# Tuning an antibody against a bacterial Hpt domain

The starting design is an antibody Fv that sits across two helical stretches of a bacterial Hpt domain-containing protein and reaches into nearby loops. Nothing here has been tested in a lab: structures and effects on binding alike are computed.

Target: MDFSVPAQRLGLEIEEYIDLIELFLETSETDISGMEKAAVVSDYAALAERSHSLKGSSGNLGLNEIYEKAKQIEANARNNSLEGLDNLLLHIKQQVVAITDSVKAQA

Starting design: VH: DVQLQESGPGLVKPSQSLSLTCSVTGYSGNIIVILNWIRQFPGNKLEWMGYIFSLGTISYNPSLKNRVSITRDTSKNQFFLKLNSVTAEDTARYYCTRRAQGEEYWGQGTLVTVSA VL: DIVMTQSQKFMSTSVGDRVSITCKASQNVGRFLAWYQQKPGQSPKLLIYSATSRRTGVPDRFTGSGSGTDFTLTINNMKSEDLADYFCQQINSDPFTFGAGTKLELK

Computed backbone of the complex, before any changes:
């Protein structure tokens, strides 16, 4: 993943952007785990809350693929639906791994 | 209906490893599923040992001090518990469970005795 | 670890009574609280999930209430088949933790 484009769009040096990405990676772990737990008990309100948090944090950092998947999870949760949740979460987890690997490669 | 069955040796010597298999049959249609190992000690205390989610997230009880591992074989609908360096304090009835969307299934449990 | 406290280890009751079993969490667990029933020689059985939702097939005389830290399982019109051990469990935070149980006995 090339961090220079989203860093430039936010008016940040690449090192500053990477610091925000590292914080995002920590908080995304909590949000993803919370979404999985909410799904297990069909707590659609909690699912919407956790996906909304991930949507906001990913959107603020220009992480569009994560943003769009979290947005879809939130919309489905508002309609009391788990439709496609396994595929949406799997994609998000794969993107988080890819971001983690990119941070390590730029260190 | 989903059914779970634990299997493995009922007697394990101290310092050895305990290995259990949970076989899952049946279909529920749930998309996010959590698979747990839970044990019940003499005196009825329940202790959660760890889980694996259907998407691969694993978590272990830190009270087990890194002695535990949980793995699965999705092609055989099985998941496994390994507990290393057992002592008499690990004597318990071991259950596997599957939980999703307001449903939860427990195996019958298997008694494991740790004794010289 | 979140400690789940069931302050009453034993409760004496009679057929037809209304029985309330309490469970307190040491930290806020939201609605991620389950109640289990266990009879001698059997595995625990889920009664209530998400603090208030009855599992399919559970009689409506079983009612779960509470959120956050204070939870109650109520049995209205207690029947002899309800004599059992009852456990609460939280799944809000890892490790998942159980209460020590409450045993219902006949007076």
């Amino acid at each position: 993943m090339d961090f220079s484009v989203p860093a430039q769009r936010l008016g940040l040096e690449i090192e500053e952007y990477i610091d925000l990405i590292e914080l995002f990676l920590e908080t995304s772990e909590t949000d993803i785990s919370g979404m999985e737990k909410a799904a297990v008990v069909s707590d659609y309100a909690a699912l919407a809350e956790r996906s909304h948090s991930l949507k906001g944090s990913s959107g603020n950092l220009g992480l569009n693929e994560i943003y769009e998947k979290a947005k879809q999870i939130e919309a489905n949760a508002r309609n009391n639906s788990l439709e496609g949740l396994d595929n949406l979460l799997l994609h998000i987890k794969q993107q988080v791994v890819a971001i983690t690997d990119s941070v390590k490669a730029q260190a | 209906d989903v059914q779970l069955q634990e299997s493995g040796p009922g007697l394990v010597k101290p310092s050895q490893s305990l290995s259990l298999t949970c076989s899952v049959t049946g279909y529920s249609g749930n998309i996010i599923v959590i698979l747990n190992w839970i044990r019940q000690f003499p005196g009825n205390k329940l202790e959660w040992m760890g889980y694996i989610f259907s998407l691969g997230t694993i978590s272990y009880n830190p009270s087990l001090k890194n002695r535990v591992s949980i793995t699965r074989d999705t092609s055989k609908n099985q998941f496994f518990l390994k507990l290393n360096s057992v002592t008499a304090e690990d004597t318990a009835r071991y259950y596997c469970t599957r939980r999703a969307q307001g449903e939860e299934y427990w195996g019958q449990g298997t008694l494991v005795t740790v004794s010289a | 670890d979140i400690v789940m406290t069931q302050s009453q280890k034993f409760m004496s009751t009679s057929v037809g009574d209304r029985v309330s079993i309490t469970c307190k969490a040491s930290q806020n667990v939201g609605r991620f609280l389950a109640w289990y029933q266990q009879k001698p020689g059997q595995s625990p059985k889920l009664l209530i999930y998400s603090a208030t939702s009855r599992r399919t097939g559970v009689p409506d005389r079983f009612t779960g209430s509470g959120s956050g830290t204070d939870f109650t399982l109520t049995i209205n019109n207690m029947k002899s088949e309800d004599l059992a051990d009852y456990f609460c469990q939280q799944i809000n935070s890892d490790p998942f933790t159980f209460g020590a149980g409450t045993k219902l006995e006949l007076k």

Binder residues are marked HC (heavy chain) or LC (light chain), and unmarked residues belong to the target. Numbering is sequential along each chain, not a standard antibody scheme.

HC Ile34, Phe53 and Arg99 gather around Val40, which also makes a backbone hydrogen bond with HC Gln101. HC Ile32 and Leu55 reach the helix carrying Leu85 and Leu89. On the other side, LC Phe32 rests against Val41, while LC Asp94 and Arg31 form salt bridges with Lys37 and Asp43, respectively.

## 1. Is HC Ala100Val/LC Ile91Ala predicted to disrupt association with the target?

Yes, severely. HC Ala100 in CDR-H3 only grazes Val40, and LC Ile91 in CDR-L3 only grazes Lys37 and Val41, yet the variant has no reliable pose. Adding bulk at one site or removing it at the other may unsettle the loops, but the two effects cannot be separated.

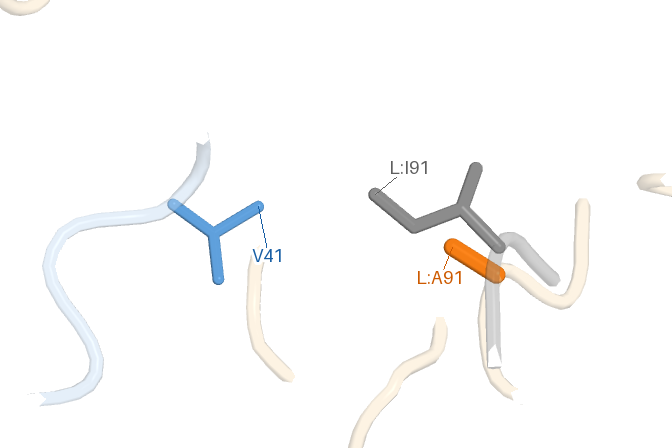
LC Ile91Ala near Val41, overlaid on the earlier pose, with the old side chain gray, the new one orange and target residues blue. Only one of the repeated predictions is pictured each time, with dashes for its possible hydrogen bonds; the text counts only contacts that most of the models share.

## 2. Is the predicted effect of LC Phe32Tyr on affinity positive, negative or null?

Positive, and the substitution is kept. In CDR-L1, phenylalanine packs against Lys37, Ala38, Val41 and Ala46. Tyrosine keeps Val41 but trades the others for packing and a hydrogen bond with Asp43, which loses its salt bridge to LC Arg31. A ring with a hydroxyl plausibly suits this boundary between nonpolar and acidic surface.

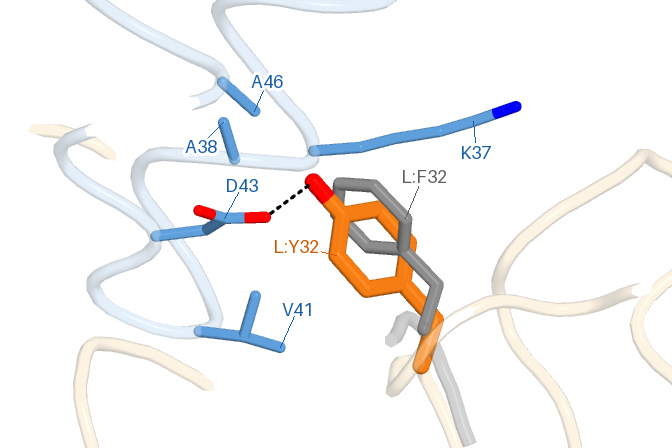
LC Phe32Tyr with Lys37, Ala38, Val41, Asp43 and Ala46.

## 3. True or false: compared with the best design so far, HC Ile31Tyr/Tyr51Ile should favor binding?

False; it is predicted to disfavor binding heavily. HC Ile31 in CDR-H1 brushes Asp86, and HC Tyr51 in CDR-H2 brushes Lys37. With both replaced, the model cannot place the antibody with confidence, a larger effect than such light contacts explain.

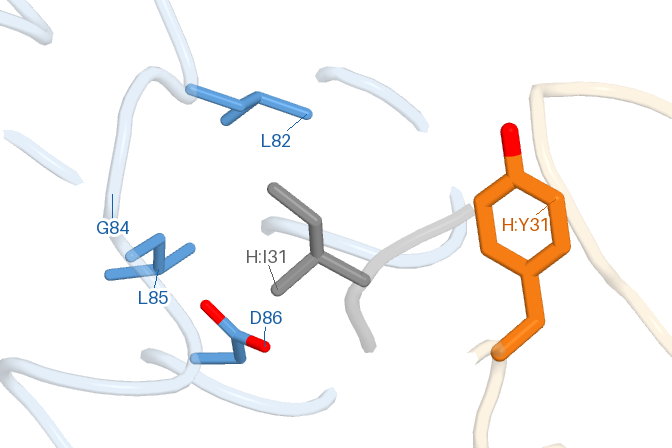
HC Ile31Tyr overlaid on the earlier pose, near Leu82, Leu85 and Asp86.

## 4. Does HC Ile34Val disrupt the modelled association?

No, it promotes it, and this becomes the best design so far. The CDR-H1 residue packs against Val40 before and after, while HC Arg99 loosens its contact there. The shorter branched side chain may fit more comfortably, though the contacts show no clear gain.

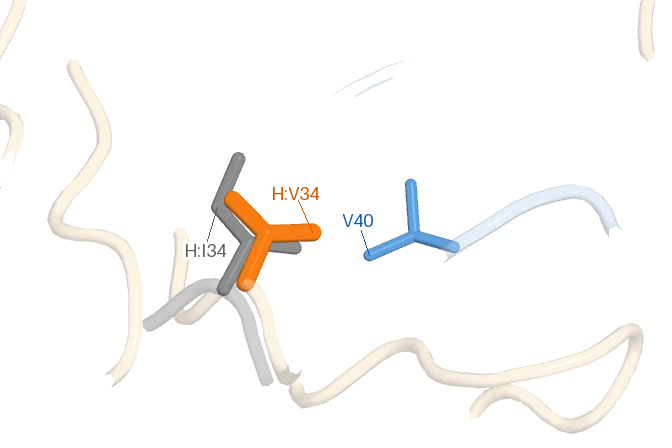
HC Ile34Val beside Val40.

## 5. Does HC Arg99Leu raise, lower or leave unchanged the predicted affinity?

It lowers it sharply, so arginine stays. At this CDR-H3 position, arginine skims Val40 and Val41, and leucine skims those and Ser42. The larger change is that the pose shifts. HC Tyr51 gains packing with Val40, HC Phe53 with Ala39, and HC Ser54 hydrogen-bonds to Asp86, but HC Ile32 lets go of Ala39, Leu85 and Asp86. That loss may outweigh the gains.

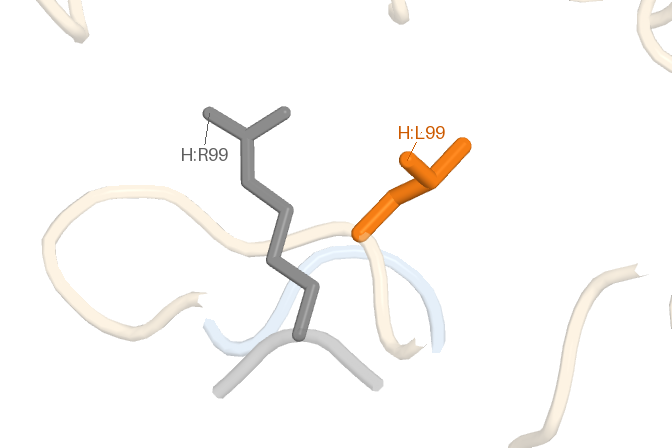
HC Arg99Leu, with the old binder overlaid on the new pose.

## 6. True or false: HC Val33Thr/Gln101Glu is expected to bind better than the best design so far?

True, and both substitutions carry forward. HC Thr33 in CDR-H1 stays at the edge of Val40, as valine did. HC Glu101 in CDR-H3 retains glutamine's backbone hydrogen bond with Val40 and its packing against Leu82. Elsewhere, HC Arg99 settles back onto Val40, and LC Ser50 loses a hydrogen bond to the Val41 backbone. Both substitutions preserve shape while adding polarity or charge, and neither can be credited alone.

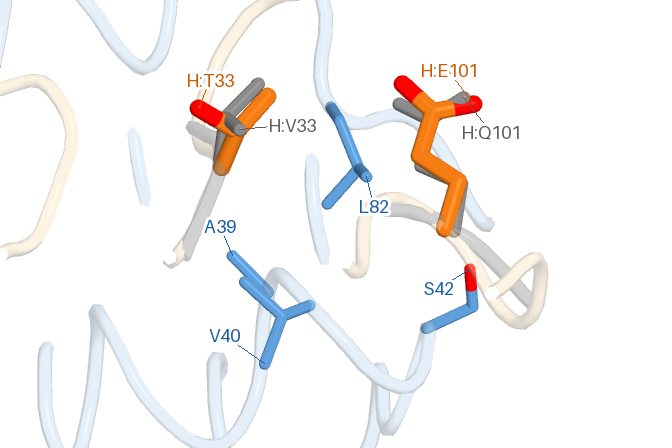
HC Val33Thr/Gln101Glu with Ala39, Val40, Ser42 and Leu82.

## 7. Is LC Ser53Asn predicted to disrupt association?

No, association is essentially unaffected, and serine is retained. Neither small polar side chain makes lasting contact with the target from this CDR-L2 position. LC Tyr32 loses its packing against Asp43, at little apparent cost.

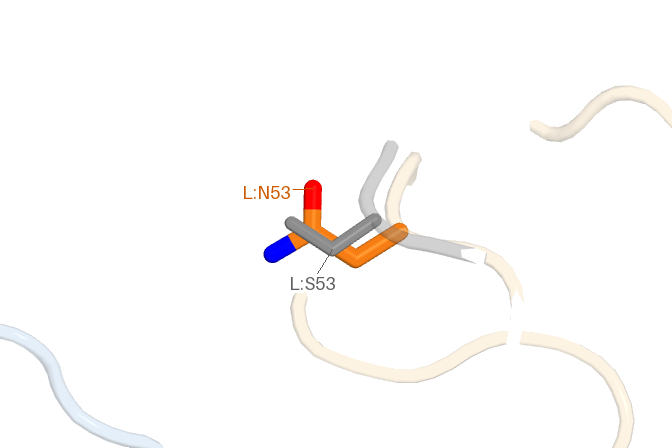
LC Ser53Asn, with no target residue close enough to draw.

## 8. Is the computed effect of HC Phe53Pro on affinity positive, negative or null?

Strongly negative. The phenylalanine in CDR-H2 lies across Glu36, Lys37 and Val40, and with proline no dependable pose emerges. Proline removes that broad ring and constrains the backbone, and either could be responsible.

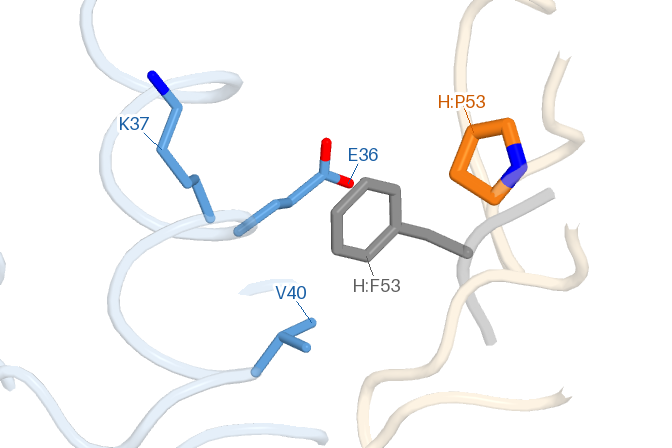
HC Phe53Pro with Glu36, Lys37 and Val40.

## 9. True or false: HC Ile31Tyr alone should favor binding over the best design so far?

False; predicted binding is far worse. The isoleucine has only a glancing contact with Asp86, but tyrosine leaves the pose uncertain. A large ring may crowd this spot or reshape CDR-H1. This substitution could therefore account for variant 3 by itself.

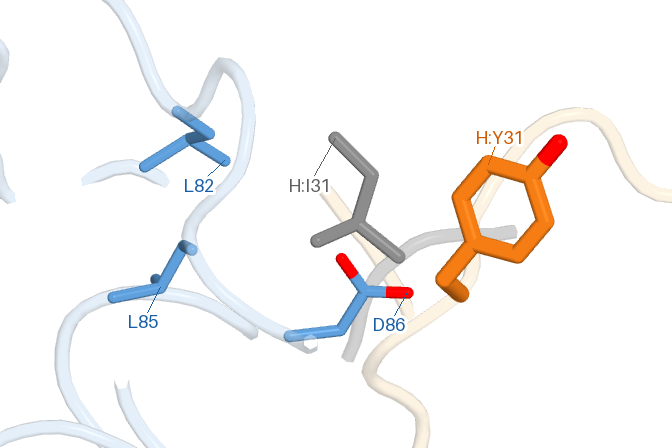
HC Ile31Tyr near Leu82, Leu85 and Asp86.

## 10. Does HC Ile32Val/LC Tyr49Phe disrupt association in the model?

Yes, severely, and no convincing pose remains. HC Ile32 in CDR-H1 spans both helices, touching Glu36, Ala39, Leu85 and Asp86, whereas the framework residue LC Tyr49 just reaches Val41. Shortening the isoleucine is the more obvious suspect, but the lost tyrosine hydroxyl may also matter.

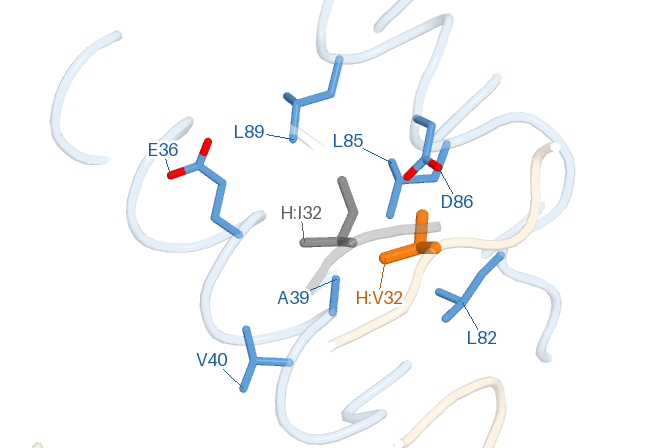
HC Ile32Val among Glu36, Ala39, Leu85 and Asp86.

## 11. What does HC Tyr51Leu do to predicted affinity: raise it, lower it or neither?

It lowers it greatly. The tyrosine only brushes Ser33 and Lys37, yet the leucine variant cannot be placed reliably. Since variant 3 also put an aliphatic residue here, the ring or its hydroxyl may help support the binding surface.

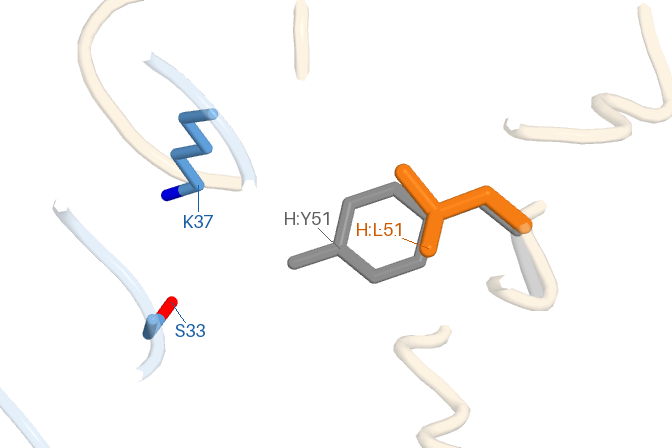
HC Tyr51Leu overlaid on the earlier pose, near Ser33 and Lys37.

## 12. True or false: HC Glu101Arg/LC Asn92Tyr is predicted to favor binding over the best design so far?

False; it is expected to disfavor binding heavily, with no trustworthy pose. HC Glu101 holds the Val40 backbone and lies against Leu82, while LC Asn92 in CDR-L3 now barely reaches Lys37. Both replacements are larger and one reverses a charge, so either could be the cause.

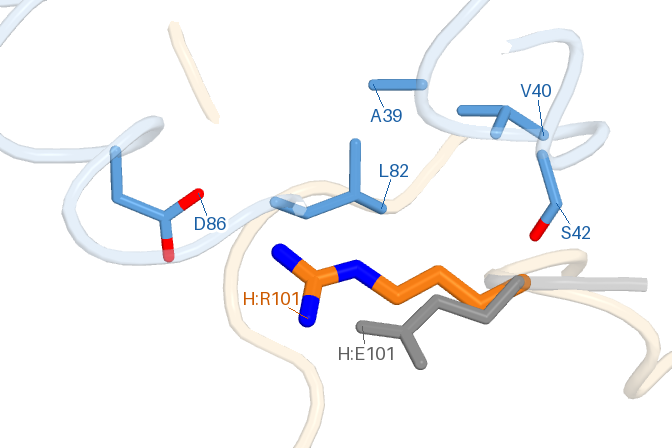
HC Glu101Arg with Ala39, Val40, Ser42 and Leu82.

## 13. Is LC Asp94Asn expected to disrupt association?

Yes, severely. The aspartate in CDR-L3 forms a salt bridge with Lys37, and the asparagine variant finds no settled pose. Because the two side chains are nearly the same size, the negative charge is probably what matters.

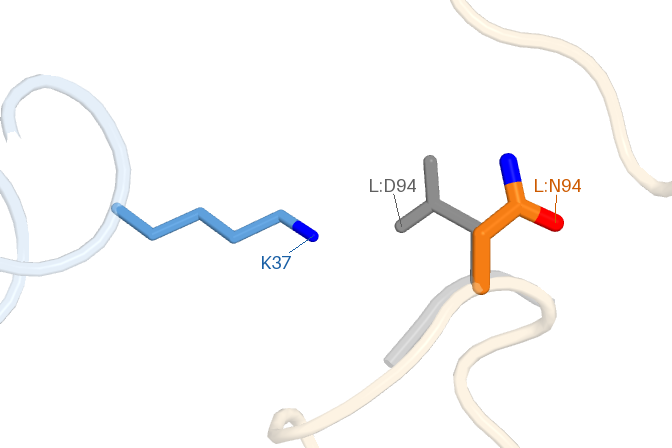
LC Asp94Asn overlaid on the earlier pose, beside Lys37.

## 14. Is the modelled effect of HC Gly102Tyr on affinity positive, negative or null?

Negative, by a wide margin. The glycine in CDR-H3 makes a backbone hydrogen bond with Val40, and with tyrosine the pose becomes unreliable. This close approach may need glycine's small size or its freedom to adopt unusual backbone angles.

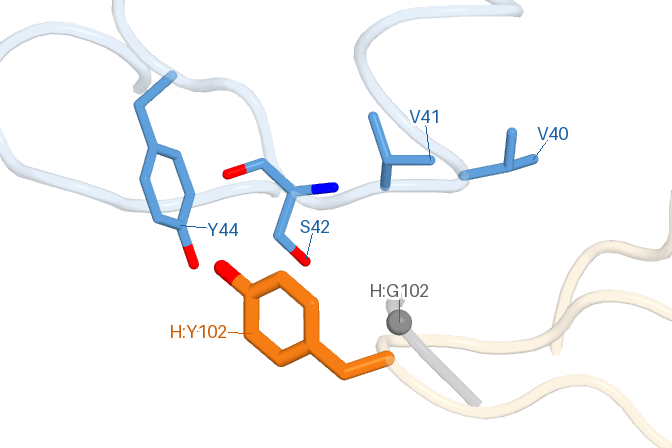
HC Gly102Tyr overlaid on the earlier pose, near Val40, Val41, Ser42 and Tyr44.

## 15. True or false: HC Arg99Leu/LC Asn92His should bind better than the best design so far?

True, as predicted, and both substitutions are kept. HC Leu99 packs against Val40 as arginine did, and LC His92 stays at the fringe of Lys37. Leucine is a natural partner for valine, yet it fared badly in variant 5. The difference could come from the histidine or from HC Val33Thr/Gln101Glu, adopted in between. The contacts do not settle it.

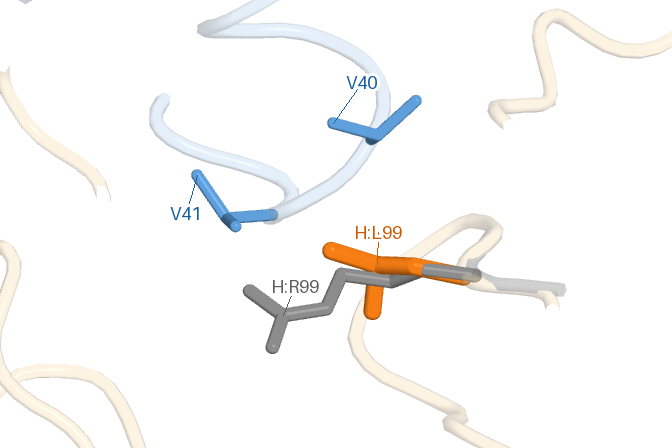
HC Arg99Leu beside Val40 and Val41.

## What this target wants from a binder

The best design overall is variant 15, carrying HC Val33Thr/Ile34Val/Arg99Leu/Gln101Glu and LC Phe32Tyr/Asn92His. It has a confidently modelled interface and is predicted to bind far better than the start.

Final design: VH: DVQLQESGPGLVKPSQSLSLTCSVTGYSGNIITVLNWIRQFPGNKLEWMGYIFSLGTISYNPSLKNRVSITRDTSKNQFFLKLNSVTAEDTARYYCTRLAEGEEYWGQGTLVTVSA VL: DIVMTQSQKFMSTSVGDRVSITCKASQNVGRYLAWYQQKPGQSPKLLIYSATSRRTGVPDRFTGSGSGTDFTLTINNMKSEDLADYFCQQIHSDPFTFGAGTKLELK

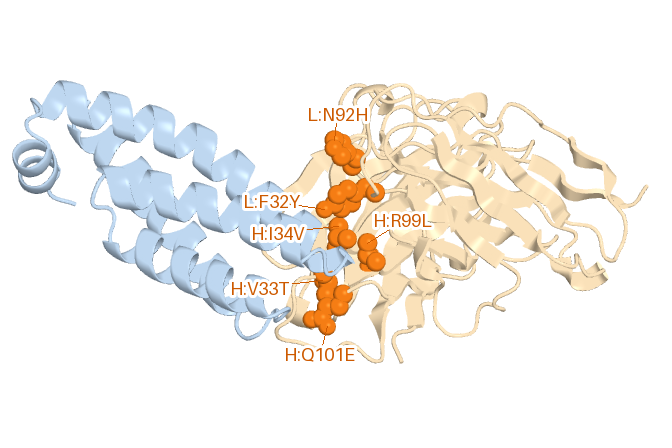
The final complex, with the target pale blue, the binder pale orange and side chains that differ from the start as orange spheres.

The predictions favor a snug nonpolar surround for Val40: valine at HC 34, an aromatic ring at HC 53 and, in the final context, leucine at HC 99. CDR-H3 holds the Val40 backbone through HC Glu101 and a compact HC Gly102. HC Ile32 bridges the helices, supported by HC Leu55 against Leu89, Leu90 and Lys93.

Around that core, they favor matched polar groups: a negative charge at LC 94 for Lys37 and a tyrosine at LC 32 for Asp43. HC Thr57, never varied, hydrogen-bonds to Glu36 and Lys93. HC Tyr51, which ends up against Lys37, is also worth keeping.

The models argue against tyrosine at HC 31 or 102, leucine at HC 51, proline at HC 53 and neutralizing LC Asp94. They also suggest caution about treating a lightly touching residue as free to change, or judging a substitution apart from its neighbors.